Design review of a minibinder against a DUF3783 domain-containing protein

The binder covers a surface of the DUF3783 domain-containing protein made up of helices, strands and the loops that join them, with nonpolar side chains lying among polar and charged ones. The binder itself is a helical miniprotein of 87 residues. All structures and outcomes here are computed predictions, and none has been tested by experiment.

Target sequence: MKELAMFYNFSDERFRKAKFALMPLKIQVKKVEKEDFNQPIGFLAGIKGVEPAAEKFDGDGFDEEMIVMHNFTNKTIDSLIKALNKCGVGRVPLKAVITPTSKDWDSLTLIKALKADHEEMLKKLKMKS

Starting binder sequence: MEEEEETEEEREERERAYAVLQRFLLFIQSEFSEEEYAVFKRLADLIEKSGRLSKKVVELLYEWFQEKGPNPESLEELLKELEEELQ

At the start, the binder's first helix makes most of the contacts. Its Gln22, Leu25 and Leu26 lie against the target around Met69, Ile77 and Val97, while its Phe24, Phe27 and Glu31 meet the target helix bearing His118, Met121 and Leu122. The binder's second helix runs past target Asn74 and Asp78, and its third reaches target Lys124 and Leu125. Each variant is made from the current lead, the best design so far, and is compared with it. Mutations are always in the binder, and they carry forward only when a variant becomes the lead.

Predicted affinity after Leu25Phe stands below that of the starting design. Leu25, on the first helix, rests against target Asn74 and Ile77, and with phenylalanine there the binder cannot be placed reliably on the target. Both side chains are hydrophobic, so the likely difficulty is the size and flat shape of the ring.

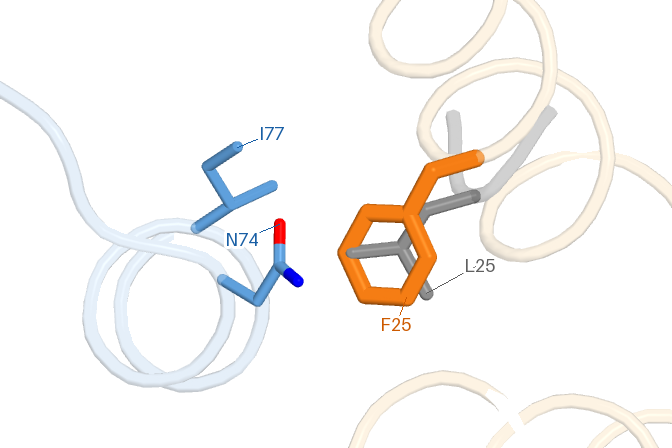
Leu25Phe is shown with the old side chain in gray, the new one in orange, and target Asn74 and Ile77 in blue. Each close-up shows one of several predicted models, with close polar atoms joined by dashes; the text follows the consensus of the predictions, so the two can differ.

After Leu21Tyr, the binder is expected to hold the target more loosely than the current lead does. Leu21, also on the first helix, only grazes target Asn74. The variant gives no dependable bound structure, and the loss of so slight a contact does not explain the result.

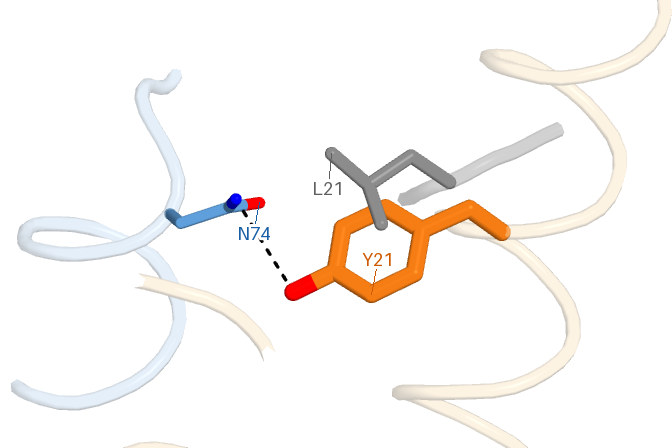
Leu21Tyr is shown beside target Asn74.

If Glu31Pro is made, binding is likely to be far poorer. Glu31, at the end of the first helix, hydrogen bonds to target His118 and lies against target Leu122. Proline cannot make that side-chain bond, and it lacks the backbone NH that a helix uses. Either loss could contribute, but the variant's placement is too uncertain to tell.

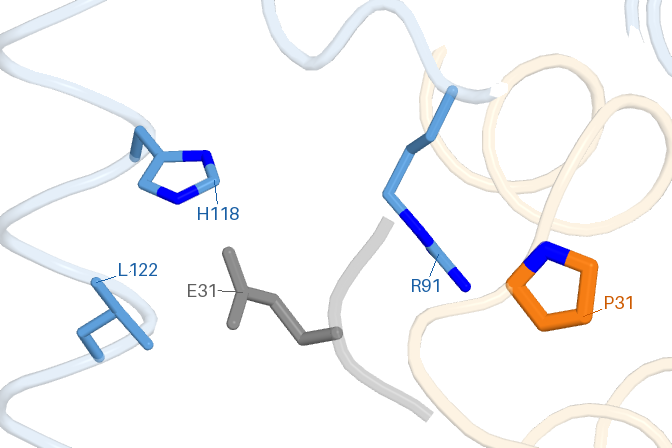
The Glu31Pro variant is laid onto the earlier design's pose, with target Arg91, His118 and Leu122.

In this model, Arg16Glu + Leu26Phe appears to leave the binder no better or worse at binding, and the lead is unchanged. On the first helix, Arg16 has no consistent partner, whereas Glu16 hydrogen bonds to target Thr99 and Thr101 and rests on Pro100 between them. Phe26 keeps the leucine's contacts with target Met69, Lys95 and Ala96 and adds Ile77. Nearby, binder Gln22 trades its bond to the backbone of target Phe72 for one to Asn74, and binder Leu25 loses its packing. A gain at one site may be cancelling a loss at the other, though this pair alone cannot show that.

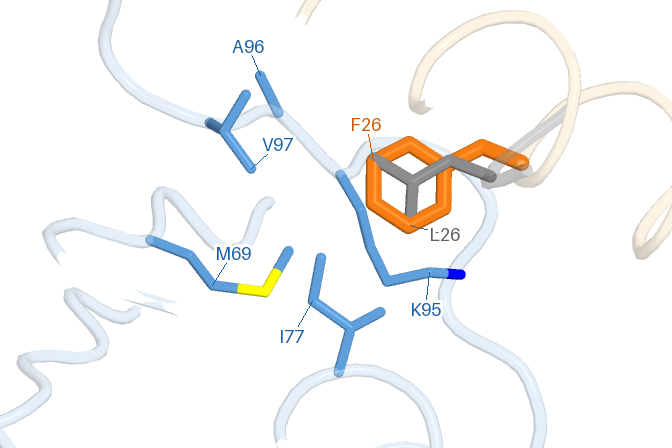
Leu26Phe is shown among target Met69, Ile77, Lys95, Ala96 and Val97.

Computed affinity after Arg52Lys stands above that of the current lead, and this variant takes its place. Position 52 is in a binder loop, where neither arginine nor lysine keeps in touch with the target. Binder Phe27 gains a contact with target Leu125, but the contacts offer no direct explanation for the benefit.

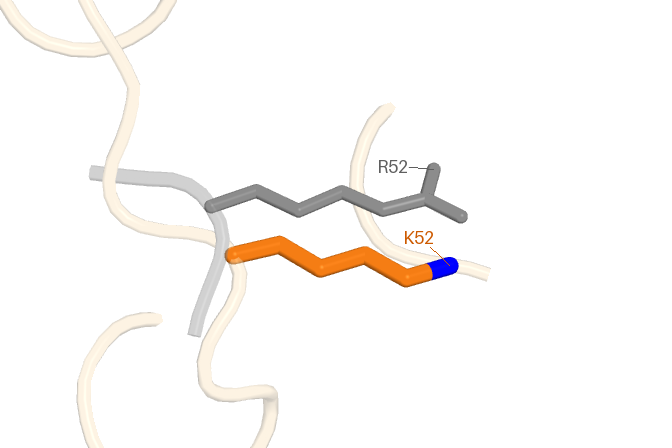
Arg52Lys is shown with no target residue close enough to draw.

After Ser30Asp, the binder is predicted to grip the target more tightly than the current lead does. Ser30, late in the first helix, has a backbone hydrogen bond with target Arg91. Aspartate forms a salt bridge with that arginine and also touches target Pro93. Pairing the charges plausibly outweighs the hydrogen bonds lost from binder Gln29 to target Lys95 and from binder Glu48 to target Asn74. The mutation joins Arg52Lys in the lead.

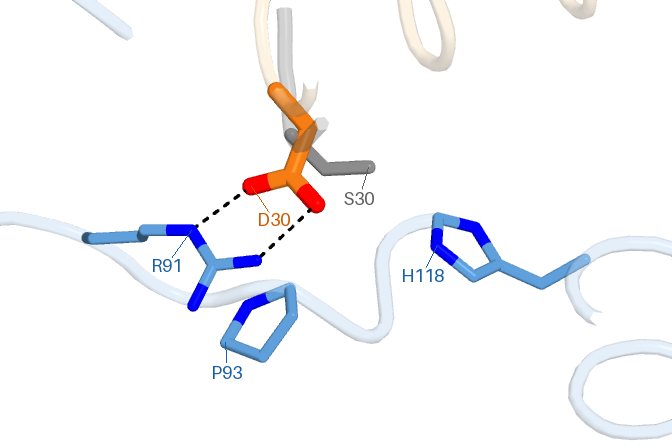
Ser30Asp is shown with target Arg91, Pro93 and His118.

If Arg16Glu is made by itself, binding is likely to be better. In the current lead, Arg16 does reach the target, touching Pro100 and hydrogen bonding to Thr101. Glutamate keeps both interactions and adds a bond to the backbone of target Thr101. A carboxylate can accept a hydrogen bond from a backbone NH, which the arginine side chain cannot, and this may be the advantage. Glu16 is carried forward.

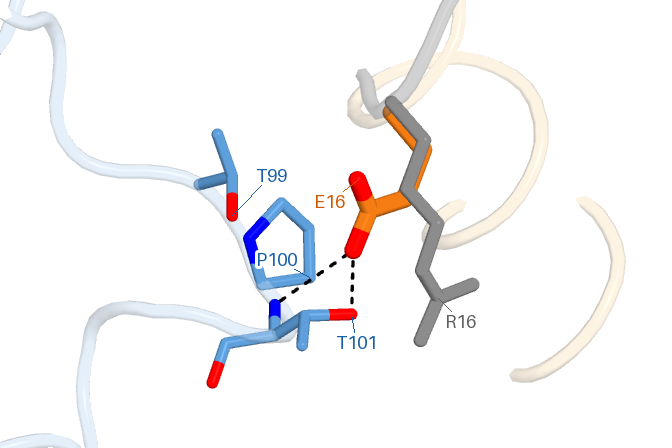
Arg16Glu is shown next to target Thr99, Pro100 and Thr101.

In this model, Ala44Arg appears to leave the binder much worse at binding. Ala44, on the second helix, sits close enough to target Asn74 for a backbone hydrogen bond. No trustworthy complex emerges with arginine, which suggests that a long side chain is hard to fit where the two proteins approach so closely.

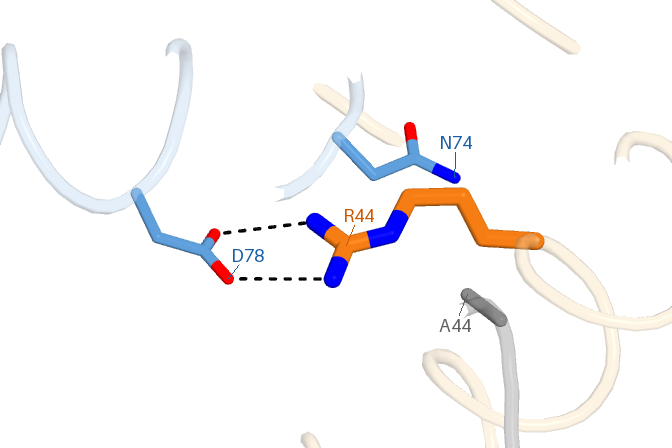
Ala44Arg is shown with target Asn74 and Asp78.

Predicted affinity after Asn71Gln falls below that of the current lead. Neither amide makes a lasting contact with the target from this binder loop. Binder Gln66 even gains a backbone hydrogen bond with target Lys128, so the contacts leave the decline unexplained.

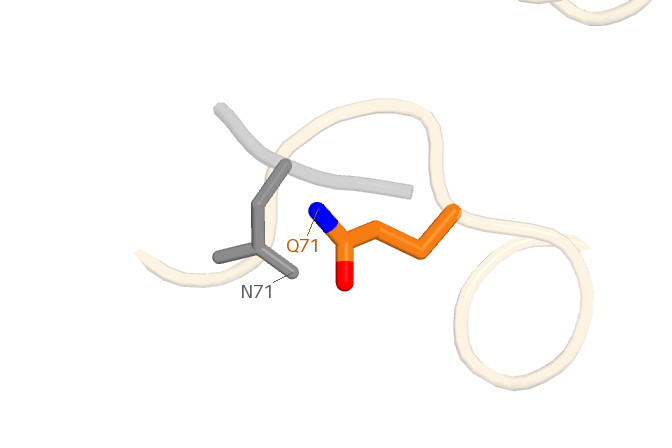
Asn71Gln is shown with the old binder laid onto the new pose and no target residue near enough to draw.

After Leu26Phe alone, the binder is expected to hold on far more loosely than the current lead. The ring touches the same target residues as the leucine, Met69, Ile77 and Lys95, but other contacts suffer. Binder Gln22 loses its bond to the backbone of target Phe72, and binder Leu25 and Tyr37 lose their packing against target Asn74 and Asp78, respectively. The larger side chain probably displaces its neighbours. This supports the idea that Glu16 masked the cost of Phe26 when the two came together.

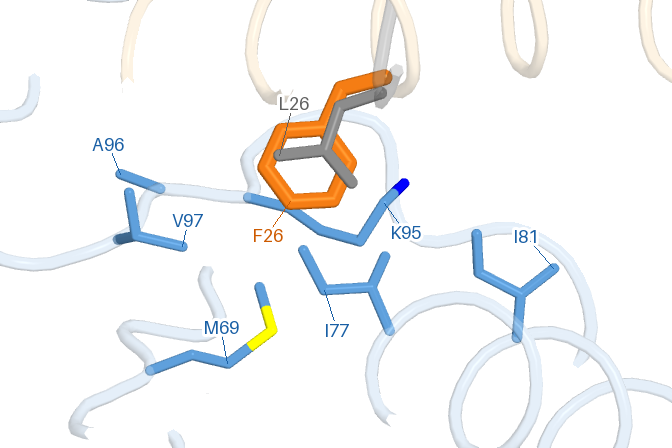
Leu26Phe is shown against target Met69, Ile77, Ile81, Lys95, Ala96 and Val97.

If Gln29Leu + Pro70Val is made, binding is likely to be much poorer. On the first helix, Leu29 lies against target Ile81 just as the glutamine does. In the binder loop, Pro70 rests on target Lys124 and Leu125, while valine only brushes Leu125. Binder Phe65 also loses target Met121, and new contacts, including a salt bridge from binder Lys41 to target Asp78, do not compensate. The proline's packing or rigidity may matter, but the effects of the two mutations cannot be separated.

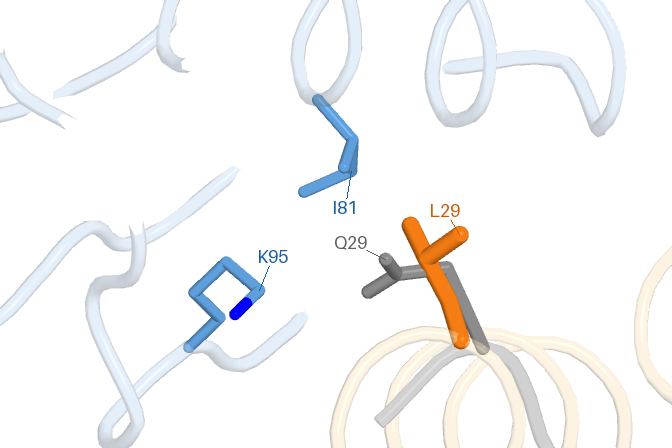
Gln29Leu is shown beside target Ile81 and Lys95.

In this model, Gln22Lys appears to make the binder worse at binding. Gln22 lies against target Ile77 and Val97 and hydrogen bonds to the backbone of target Phe72. Lysine keeps the packing and adds target Thr73, but the hydrogen bond is gone. A neutral amide seems to suit this partly nonpolar site better than a charged amine.

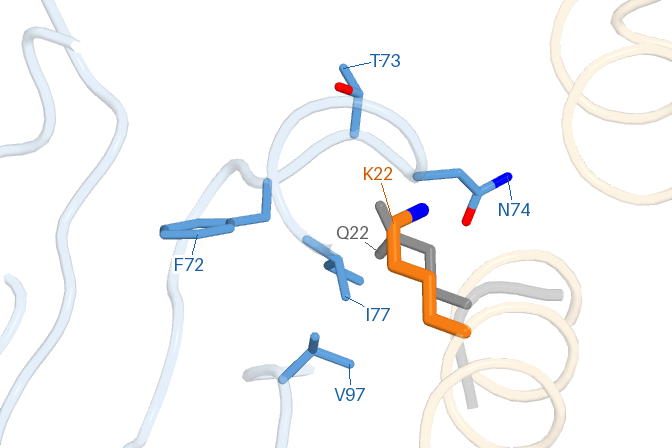
Gln22Lys is shown with target Phe72, Thr73, Asn74, Ile77 and Val97.

Computed affinity after Leu26Phe + Ala44Arg stands far below that of the current lead. Arg44 replaces the alanine's backbone bond with packing against target Asn74 and a salt bridge to target Asp78, and Phe26 extends its reach to target Ile81 and Ala96. Yet binder Gln22 loses both its bond to target Phe72 and its contact with Val97, and binder Leu25 again parts from target Asn74. Each mutation is harmful alone, and their added contacts apparently do not repay what is disturbed.

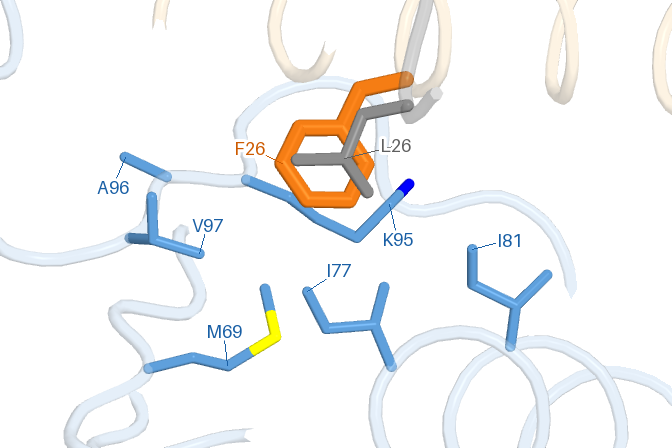
Leu26Phe is shown with target Met69, Ile77, Ile81, Lys95, Ala96 and Val97.

After Glu16Ile, the modelled hold on the target is far looser than that of the current lead. Isoleucine still touches target Pro100, but its side chain cannot form the glutamate's hydrogen bonds to target Thr101. Binder Leu25 and Phe65 also lose contact with target Ile77 and Met121, respectively. Taken with the arginine result, this suggests that position 16 is most useful as a hydrogen bond acceptor.

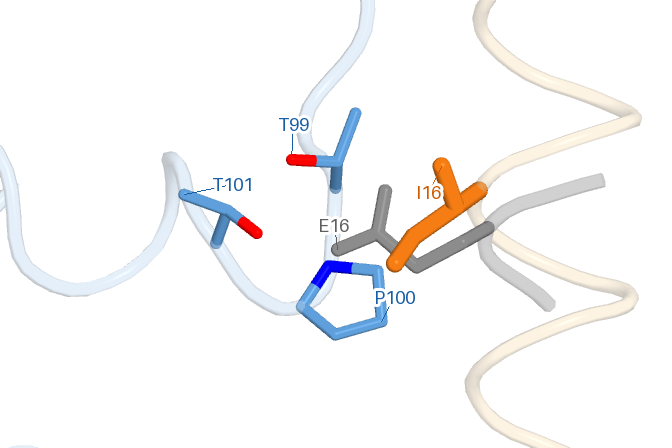
Glu16Ile is shown next to target Thr99, Pro100 and Thr101.

If Ala44Ile is made, binding is expected to be far poorer. The alanine's backbone hydrogen bond with target Asn74 disappears, and isoleucine makes only glancing contact there. Binder Glu48 also shifts its bond from the backbone of that asparagine to the side chain. Since a branched hydrophobic residue and a long charged one both fare badly, small size is probably what favors alanine.

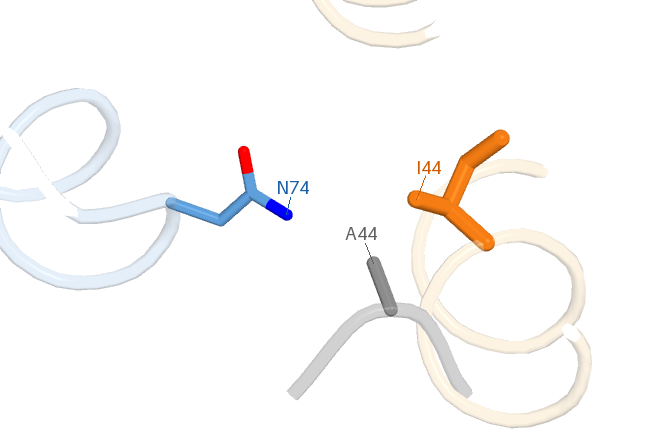
Ala44Ile is shown beside target Asn74.

In this model, Leu25Phe + Leu26Phe appears to leave the binder much worse at binding. The two leucines together cover target Met69, Asn74, Ile77 and Lys95, and with both replaced no reliable binding arrangement is found. This agrees with the single mutations and suggests that this patch fits leucine better than a bulkier ring.

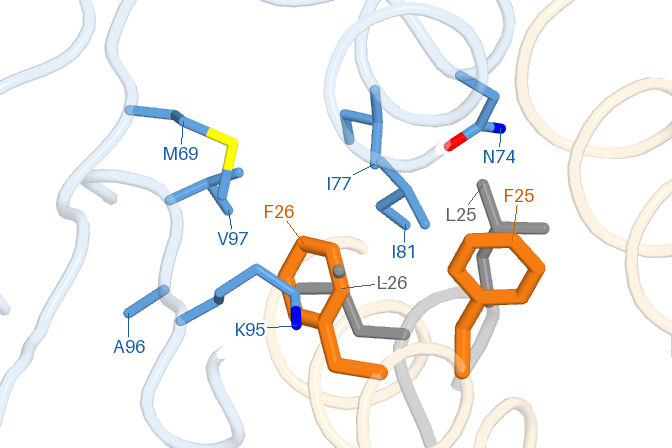
Leu25Phe + Leu26Phe is shown among target Met69, Asn74, Ile77, Ile81, Lys95, Ala96 and Val97.

Predicted affinity after Leu61Val + Phe65Met stands above that of the current lead, and both mutations are kept. They lie on the third helix, where position 61 has no regular contact with the target before or after. Phe65 lies against target Glu120, Met121 and Lys124, whereas methionine settles on target Leu125. Binder Tyr62 also gains that leucine, and binder Glu31 and Phe32 reach target Lys126. Smaller side chains, one of them flexible, may let the binder seat better along this target helix, though neither mutation can be credited alone.

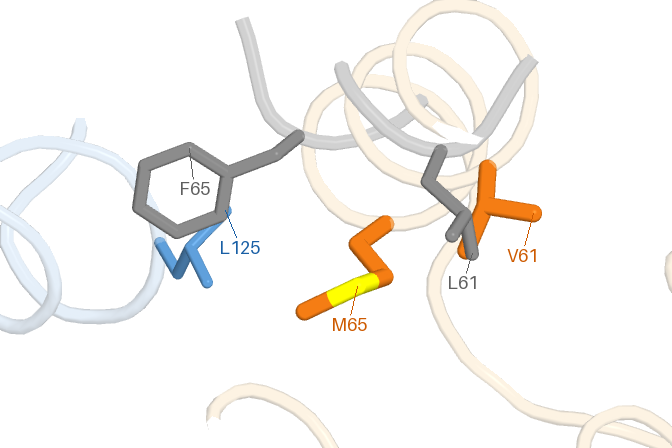
Leu61Val + Phe65Met is shown near target Leu125, with the old binder laid onto the new pose.

The best design overall carries Arg16Glu + Ser30Asp + Arg52Lys + Leu61Val + Phe65Met. It is predicted to bind far better than the starting design, and its interface is modelled with confidence.

Final binder sequence: MEEEEETEEEREEREEAYAVLQRFLLFIQDEFSEEEYAVFKRLADLIEKSGKLSKKVVELVYEWMQEKGPNPESLEELLKELEEELQ

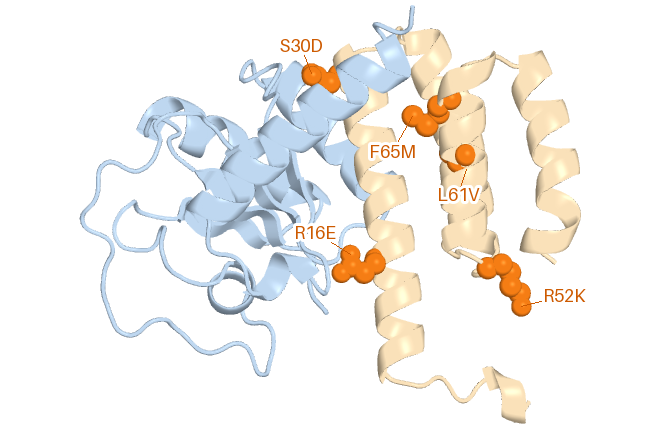
The whole final complex is shown with the target in pale blue, the binder in pale orange, and the side chains that differ from the start as orange spheres.

The predictions favor a binder whose first helix carries the interface, with moderately sized side chains at its centre. That means leucines at binder positions 25 and 26 around target Ile77, and glutamine at 22 to bond with the backbone of target Phe72. On either side, they favor acidic binder residues with specific partners: Glu16 for target Thr101, Asp30 for target Arg91, and Glu31 for target His118. Binder Phe24 and Phe27 cover the target helix around Met121, and binder Tyr37 bonds to target Asp78, although no variant tests these positions.

On the binder's second helix, the predictions favor a small residue at 44, opposite target Asn74. On the third, they favor Val61 and Met65 as a pair, with the methionine against target Leu125. They also prefer Lys52 and Asn71 in the binder's loops, for reasons the contacts do not reveal. The binder changes they count against are phenylalanine at 25 or 26, tyrosine at 21, lysine at 22, isoleucine at 16, proline at 31, bulk at 44, and Gln29Leu + Pro70Val together. A larger side chain that adds contacts is a poor trade in these models when it costs the backbone hydrogen bonds at target Phe72 and Asn74.